Biochemist: The target is a DinB-like domain-containing protein from Paenibacillus: MEEMIWRQLDFVRSQTLKLVRTIPEEKLTMIPAGFRNHMLWNLGHLALVLDKYAYSFTGRTPKLPAIYQELFANGTVPAEWSSESPALDEILKVLEDQPLQVKAELSGRLEEKIDPYTTSSGYRIETVGQLINFTTYHEGMHFSVLKLYNKIV

The starting nanobody is: QVQLVESGGGPVEAGGSLRLSCAASGRTSLITIMAWFRQAPGKEREFLSVLRLSTGETSIADSVKGRFTMSRDPAKITVYLQMNGLKPEDTAVYYCAAGIYLGSFRYLTLEDLYDWGQGTQVTVSS

The predicted pose of the binder on its target:
């Protein structure tokens, strides 16, 4: 059970990084016509959400610098940024390291209860493992956005 | 993407040792693993070892376990293959590869490796 969650986390993040490898770097900051963010924003958002679900929502200390919340939280848009974004290479390193770091901190703890959390889509989450499992769905949604953006920019 | 340059090959007598190097350059922020393969004349390319760049974790093929070790220079994107107790059967072109893979190495496949070096010849004489 727990190993299945870790395999899925490793897999979805690997797929994200493999996709980014295929995208010319200059496209990552292009905002597609009709949209308000870009692929780099989506990558930072993935890092932020896993950080929040693995640490903030489980009563642990977040690992990411505060600038991730400022620039990549829901509702933020690159055109309105007032701070300089972390470099692509920094974001990619964060994304690469996160699954291992999360596993190192949470292995053996996936059945721990949390204060119940309901996602914006109405999914009720009551354990650490359910939080991590949900992030793989969330990443899949943004993976699809990255694929779409790459085709239309 | 990433350019890989192998070095350190050459002739060696049976029982001898060689240390191969592979230096990566280019867009190296997108590789997470590096690996060694070899291909003997008339044979399929054979997996030898893989290393996770972030941790130094390695996996070594059973056929060379105890004789070959893989390592990295943590200061640069360079990996090594230390080959001891060399036999004529080790004669091959040795290739370095790089790719993206975050899971357990037991599930690694060739599709996770994207960049390959030109290869370096190792010739073990009897």
């Amino acid at each position: 059970m727990e190993e299945m969650i870790w395999r899925q986390l490793d897999f979805v993040r690997s797929q994200t990084l493999k996709l980014v490898r295929t995208i010319p770097e200059e496209k990552l900051t292009m905002i597609p016509a009709g949209f308000r963010n870009h692929m780099l924003w989506n990558l930072g958002h993935l890092a932020l959400v896993l950080d929040k679900y693995a640490y903030s929502f489980t009563g642990r200390t977040p690992k990411l610098p505060a600038i991730y919340q400022e620039l990549f939280a829901n509702g933020t848009v690159p055109a309105e940024w007032s701070s300089e974004s972390p470099a692509l290479d920094e974001i990619l390193k964060v994304l690469e390291d996160q699954p291992l770091q999360v596993k190192a901190e949470l292995s053996g703890r996936l059945e721990e209860k949390i204060d119940p959390y309901t996602t914006s889509s109405g999914y009720r989450i009551e354990t650490v493992g359910q939080l991590i499992n949900f992030t793989t769905y969330h990443e899949g949604m943004h993976f699809s956005v990255l694929k779409l953006y790459n085709k239309i920019v | 993407q990433v350019q890989l340059v192998e070095s350190g090959g050459g002739p060696v007598e049976a029982g001898g040792s060689l240390r191969l190097s592979c230096a990566a350059s280019g867009r190296t922020s997108l590789i997470t693993i590096m690996a060694w393969f070899r291909q003997a004349p008339g044979k399929e390319r054979e997996f030898l070892s893989v290393l996770r760049l972030s941790t130094g974790e390695t996996s070594i093929a059973d056929s060379v376990k105890g004789r070959f070790t893989m390592s990295r220079d943590p200061a640069k994107i360079t990996v090594y293959l230390q080959m001891n107790g060399l036999k004529p059967e080790d004669t091959a072109v040795y290739y370095c590869a790089a790719g993206i893979y975050l899971g357990s190495f037991r599930y690694l496949t060739l599709e996770d490796l994207y960049d390959w070096g030109q290869g370096t010849q190792v010739t073990v004489s009897s």

Structural biologist: Every structure and effect we discuss is a computed prediction rather than a measurement.

Biochemist: The first candidate is S29D+Y101W. What do those nanobody residues touch?

Structural biologist: Ser29 in CDR1 hydrogen-bonds to target Asp89, and Tyr101 in CDR3 grazes target Ser14. Computed binding goes down sharply. Trp101 rests against target Phe11 and Ser14, but Asp29 has no stable partner, perhaps because Asp89 repels it. Neither substitution can be blamed alone.

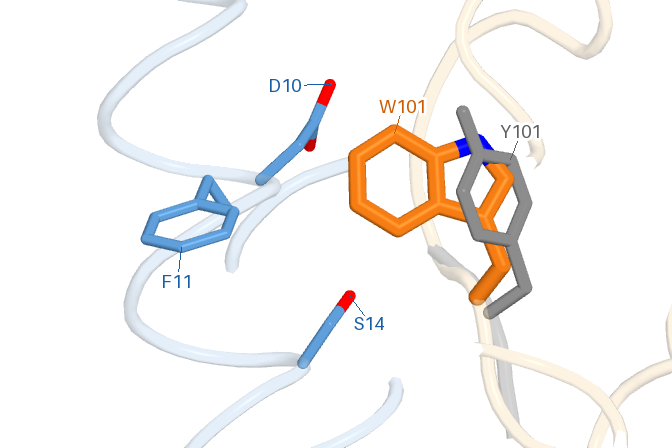
Y101W beside target Asp10, Phe11 and Ser14, with the old side chain gray, the new one orange and target residues blue. Throughout, dashed lines are the polar contacts of just the one model drawn; the description keeps to bonds found in a majority of the models.

Biochemist: What about T32S+S54T+Y101F?

Structural biologist: Binder Thr32 lies against target Glu96, while Ser54 in CDR2 and Tyr101 only skim the surface. The combination is predicted to be damaging. Ser32 and Thr54 both meet Glu96, Phe101 stays peripheral, and binder Leu30 loses target Leu92, which may contribute.

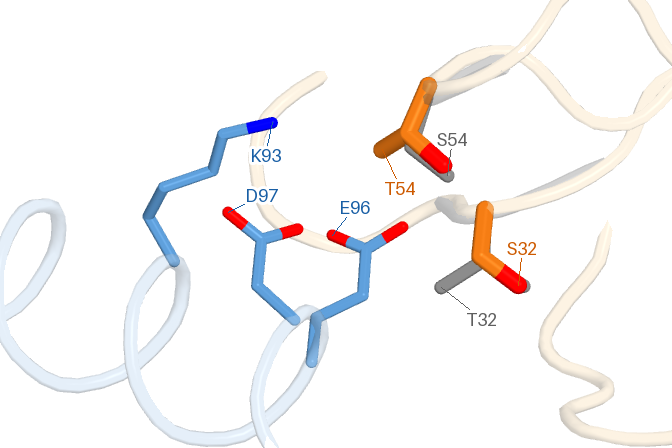
S54T and T32S with target Lys93, Glu96 and Asp97.

Biochemist: And R27S alone?

Structural biologist: Arg27 in CDR1 brushes target Val20, Arg21, Ile23 and Glu25. Computed binding goes far down, and the nanobody cannot be placed reliably. Such light contacts hardly explain that, though attraction to Glu25 may matter.

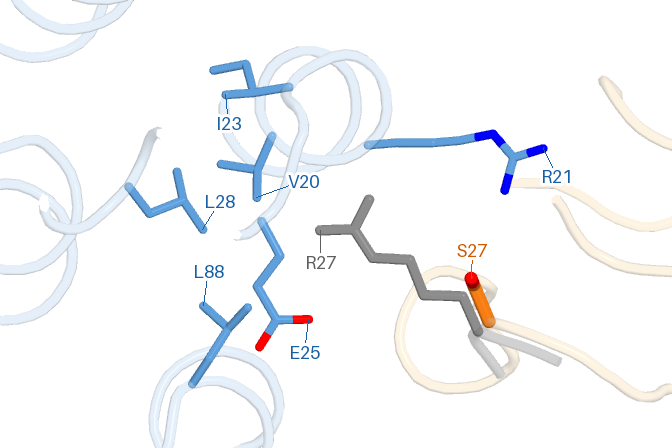
R27S near target Val20, Arg21, Ile23 and Glu25.

Biochemist: How does Y114F fare?

Structural biologist: Tyr114 in CDR3 leans on target Lys18 and Arg21. Computed binding goes up, making this the current lead. Phe114 keeps both contacts, so the ring seems sufficient against those long side chains. Dropping the hydroxyl may make it cheaper to bury.

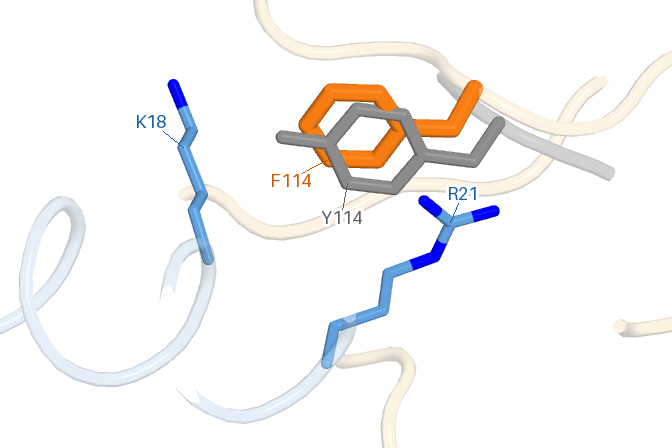
Y114F beside target Lys18 and Arg21.

Biochemist: What happens when I100V is added?

Structural biologist: Ile100 in CDR3 sits against target Leu17, Lys18 and Arg21. Shortening it is predicted to be damaging. Valine keeps the first two contacts but loses Arg21, suggesting that isoleucine's extra carbon provides useful reach.

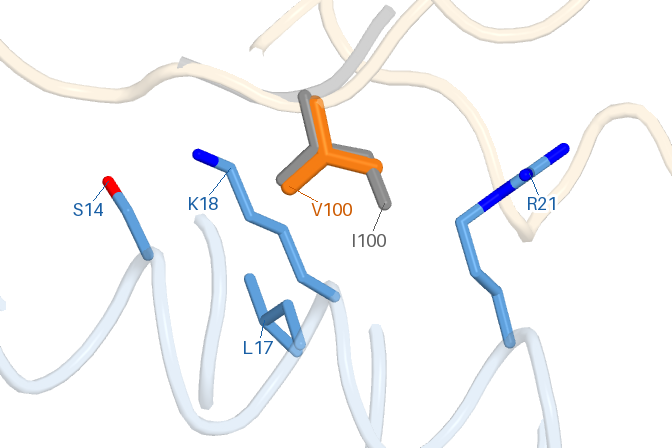
I100V among target Ser14, Leu17, Lys18 and Arg21.

Biochemist: What does S29Y+L113F do?

Structural biologist: Binder Ser29 has its hydrogen bond to target Asp89, while Leu113 in CDR3 makes no lasting contact. The pair is predicted to be advantageous and joins Phe114 in the current lead. Tyr29 hydrogen-bonds to target Glu25 and covers Asp89 and Leu92, and binder Arg27 gains a salt bridge to Glu25. Phe113 stays unengaged, so the tyrosine is the likelier contributor, although it is not isolated.

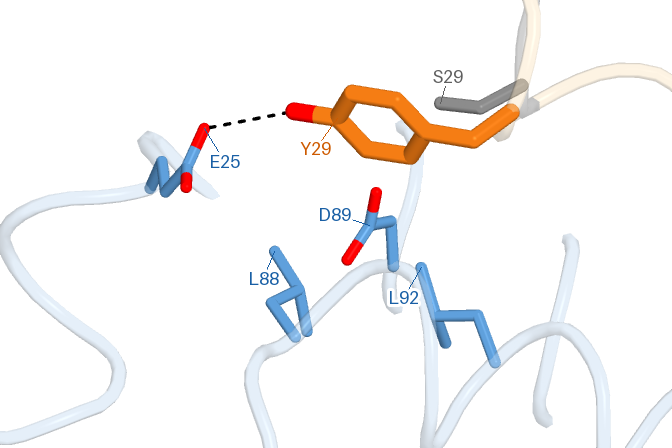
S29Y with target Glu25, Leu88, Asp89 and Leu92.

Biochemist: How about Y29R+I100G+F114Y?

Structural biologist: Binder Tyr29 spans target Glu25, Asp89 and Leu92, while binder Ile100 and Phe114 share target Lys18 and Arg21. Computed binding goes down steeply, leaving no trustworthy arrangement to inspect. Removing the side chain at 100 plausibly hurts, as trimming it does, but two other positions change too.

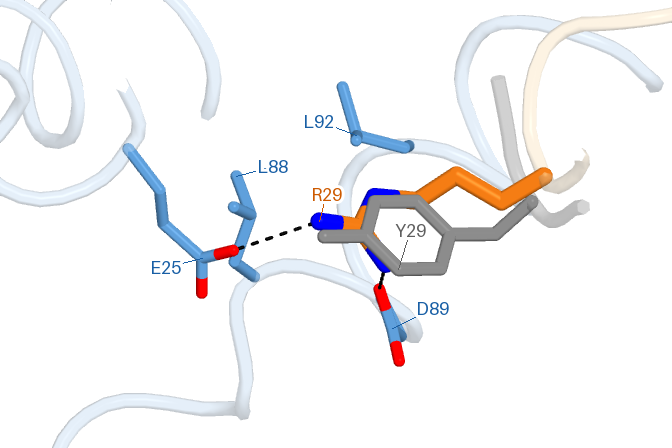
Y29R near target Glu25, Leu88, Asp89 and Leu92.

Biochemist: And T32S by itself?

Structural biologist: Thr32 in CDR1 contacts target Glu96. Against the current lead, computed binding goes down. Serine still meets Glu96, so the contacts don't explain it. Threonine's methyl group may improve the fit or steady the loop.

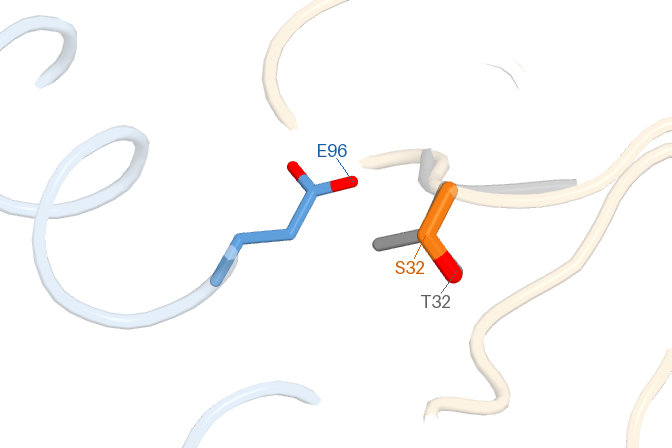
T32S beside target Glu96.

Biochemist: Next is Y101H+L110N+E111D. Where do those sit?

Structural biologist: All are in CDR3. Tyr101 grazes target Ser14, and the other two have no consistent partner. Computed binding goes up, and all three enter the current lead. His101 still only skims Ser14, Asn110 remains free, Asp111 brushes target Lys18, and binder Leu102 gains contact with target Asp10. The benefit may come indirectly through loop shape, with no single substitution clearly responsible.

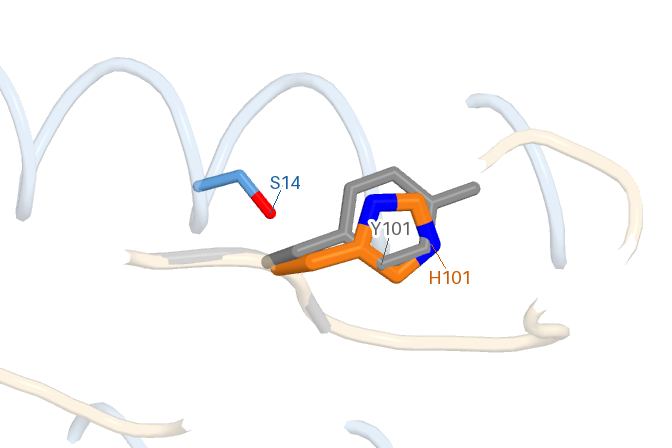
Y101H beside target Ser14.

Biochemist: What comes of Y29S+H101Y+F114L?

Structural biologist: It replaces binder Tyr29 on target Glu25, Asp89 and Leu92, the peripheral His101, and binder Phe114 on target Lys18 and Arg21. This is predicted to be very damaging. Ser29 has only a hydrogen bond to Asp89, Leu114 loses Lys18, and binder Leu102 leaves target Asp10. Losing two aromatic contact surfaces probably contributes.

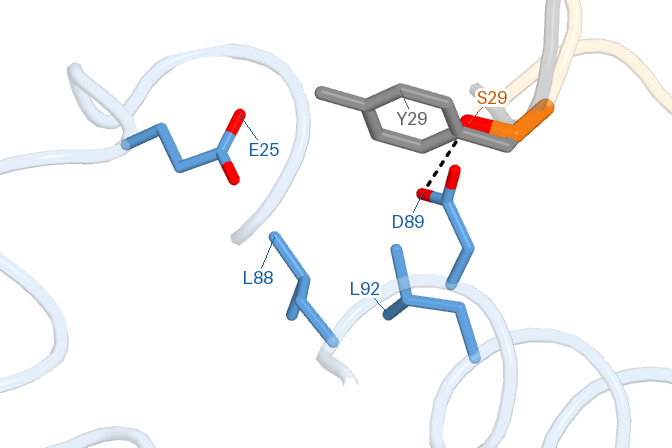
Y29S with target Glu25, Leu88, Asp89 and Leu92.

Biochemist: And S54R+I100E+F114Y?

Structural biologist: Binder Ser54 lightly touches target Lys93, Glu96 and Asp97, while binder Ile100 and Phe114 lie along the target helix bearing Lys18. Computed binding goes far down, with no dependable placement. Glutamate may suit target Leu17 poorly despite the positive charges nearby, but the three effects cannot be separated.

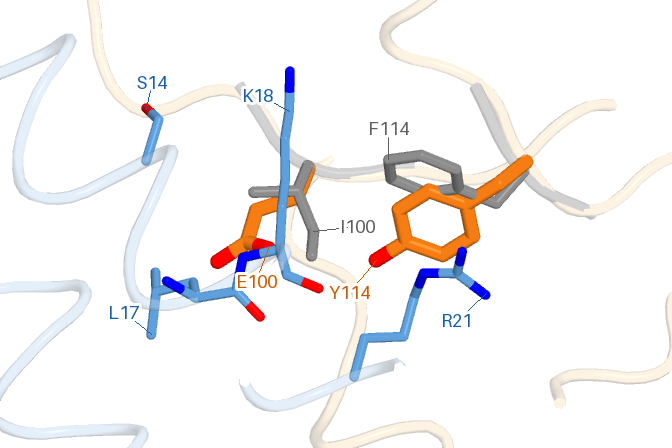
I100E and F114Y laid onto the earlier design's pose, with target Ser14, Leu17, Lys18 and Arg21.

Biochemist: What does L102G change?

Structural biologist: Leu102 in CDR3 nestles among target Asp10, Arg13, Ser14 and Leu17, and its backbone hydrogen-bonds to Ser14. Glycine is predicted to be severely damaging. The backbone bond survives, but the side-chain packing disappears, as does the bridge from binder Arg27 to target Glu25. Leucine's bulk appears to anchor the loop, which glycine may also loosen.

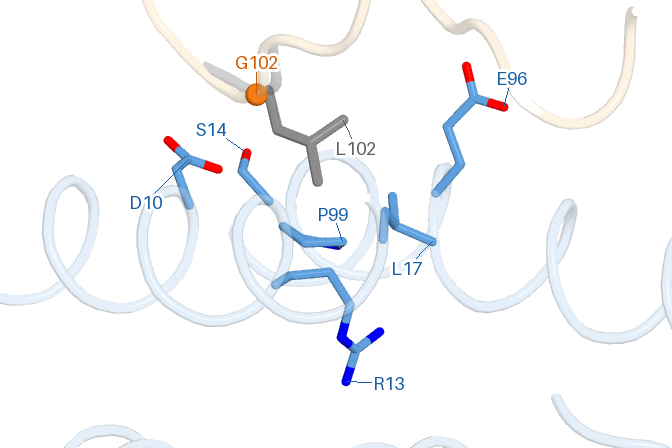
L102G among target Asp10, Arg13, Ser14 and Leu17.

Biochemist: How does R27A+I31L compare?

Structural biologist: In CDR1, Arg27 pairs with target Glu25, and Ile31 just reaches target Glu96. Computed binding goes down heavily. Leu31 remains marginal, Ala27 has no stable contact, and binder Tyr29 loses its hydrogen bond to Glu25. Together with R27S, this points to the missing arginine as the likely cause.

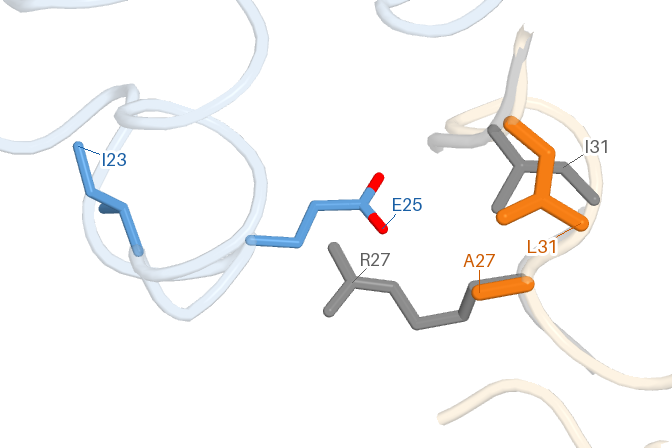
R27A and I31L with target Ile23 and Glu25.

Biochemist: What about the candidate Y29Q+D111K+F114Q?

Structural biologist: Binder Tyr29 meets target Glu25, Asp89 and Leu92. Binder Asp111 skims target Lys18, and binder Phe114 rests on Lys18 and Arg21. The set is predicted to be strongly damaging. Gln29 engages only Asp89, Lys111 and Gln114 make glancing contact, and binder Leu102 loses target Leu17. Flexible polar chains probably replace the rings poorly, and Lys111 may repel Lys18.

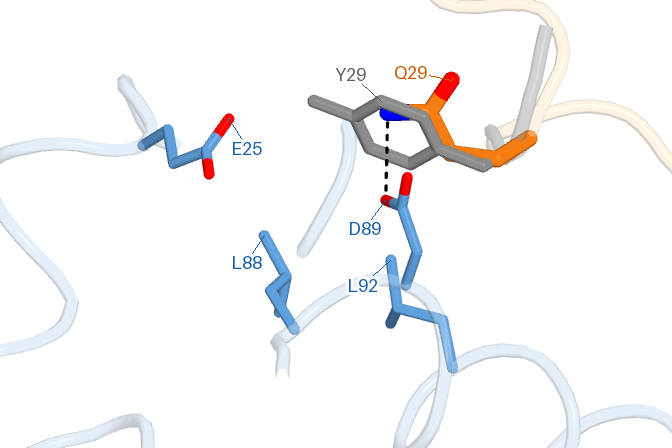
Y29Q near target Glu25, Leu88, Asp89 and Leu92.

Biochemist: And D112E?

Structural biologist: Asp112 in CDR3 forms a salt bridge with target Lys18. The substitution is predicted to be tolerated, with essentially no change, so the current lead stays. Glu112 keeps the bridge, although binder Leu102 loses its backbone bond to target Ser14. Charge seems to matter more here than length.

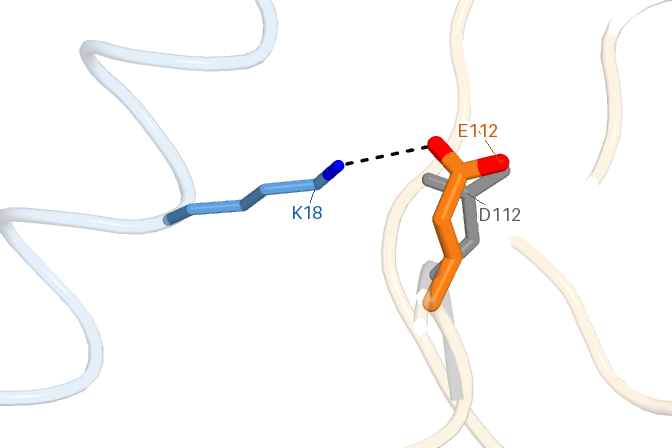
D112E beside target Lys18.

Biochemist: Which design comes out best overall?

Structural biologist: The one carrying S29Y+Y101H+L110N+E111D+L113F+Y114F, whose computed binding is far above the start's and whose interface is confidently predicted: QVQLVESGGGPVEAGGSLRLSCAASGRTYLITIMAWFRQAPGKEREFLSVLRLSTGETSIADSVKGRFTMSRDPAKITVYLQMNGLKPEDTAVYYCAAGIHLGSFRYLTNDDFFDWGQGTQVTVSS

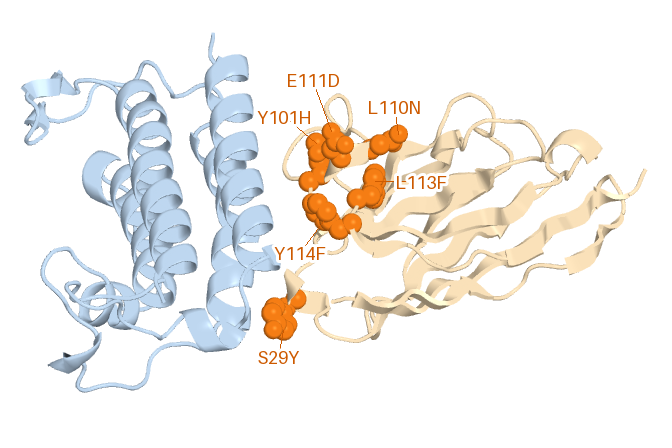
The whole final complex, with the target pale blue, the binder pale orange and side chains that differ from the start as orange spheres.

Biochemist: So what does this target want from a binder?

Structural biologist: The predictions favor substantial hydrophobic side chains in CDR3 along the target helix from Asp10 to Arg21: isoleucine at 100, leucine at 102 and phenylalanine at 114. An acidic residue at binder position 112 pairs with target Lys18. Binder Arg106 bridges to target Glu3 and binder Tyr107 lies against target Arg7, though neither is varied.

In CDR1, they favor Arg27 and Tyr29 converging on target Glu25, with the ring also covering target Asp89 and Leu92, and threonine over serine at 32.

They disfavor shrinking binder positions 100 or 102 and removing Arg27. Giving up the rings at 29 and 114, or putting an acid at 29 or 100, also looks unfavorable, though that evidence comes only from combined substitutions.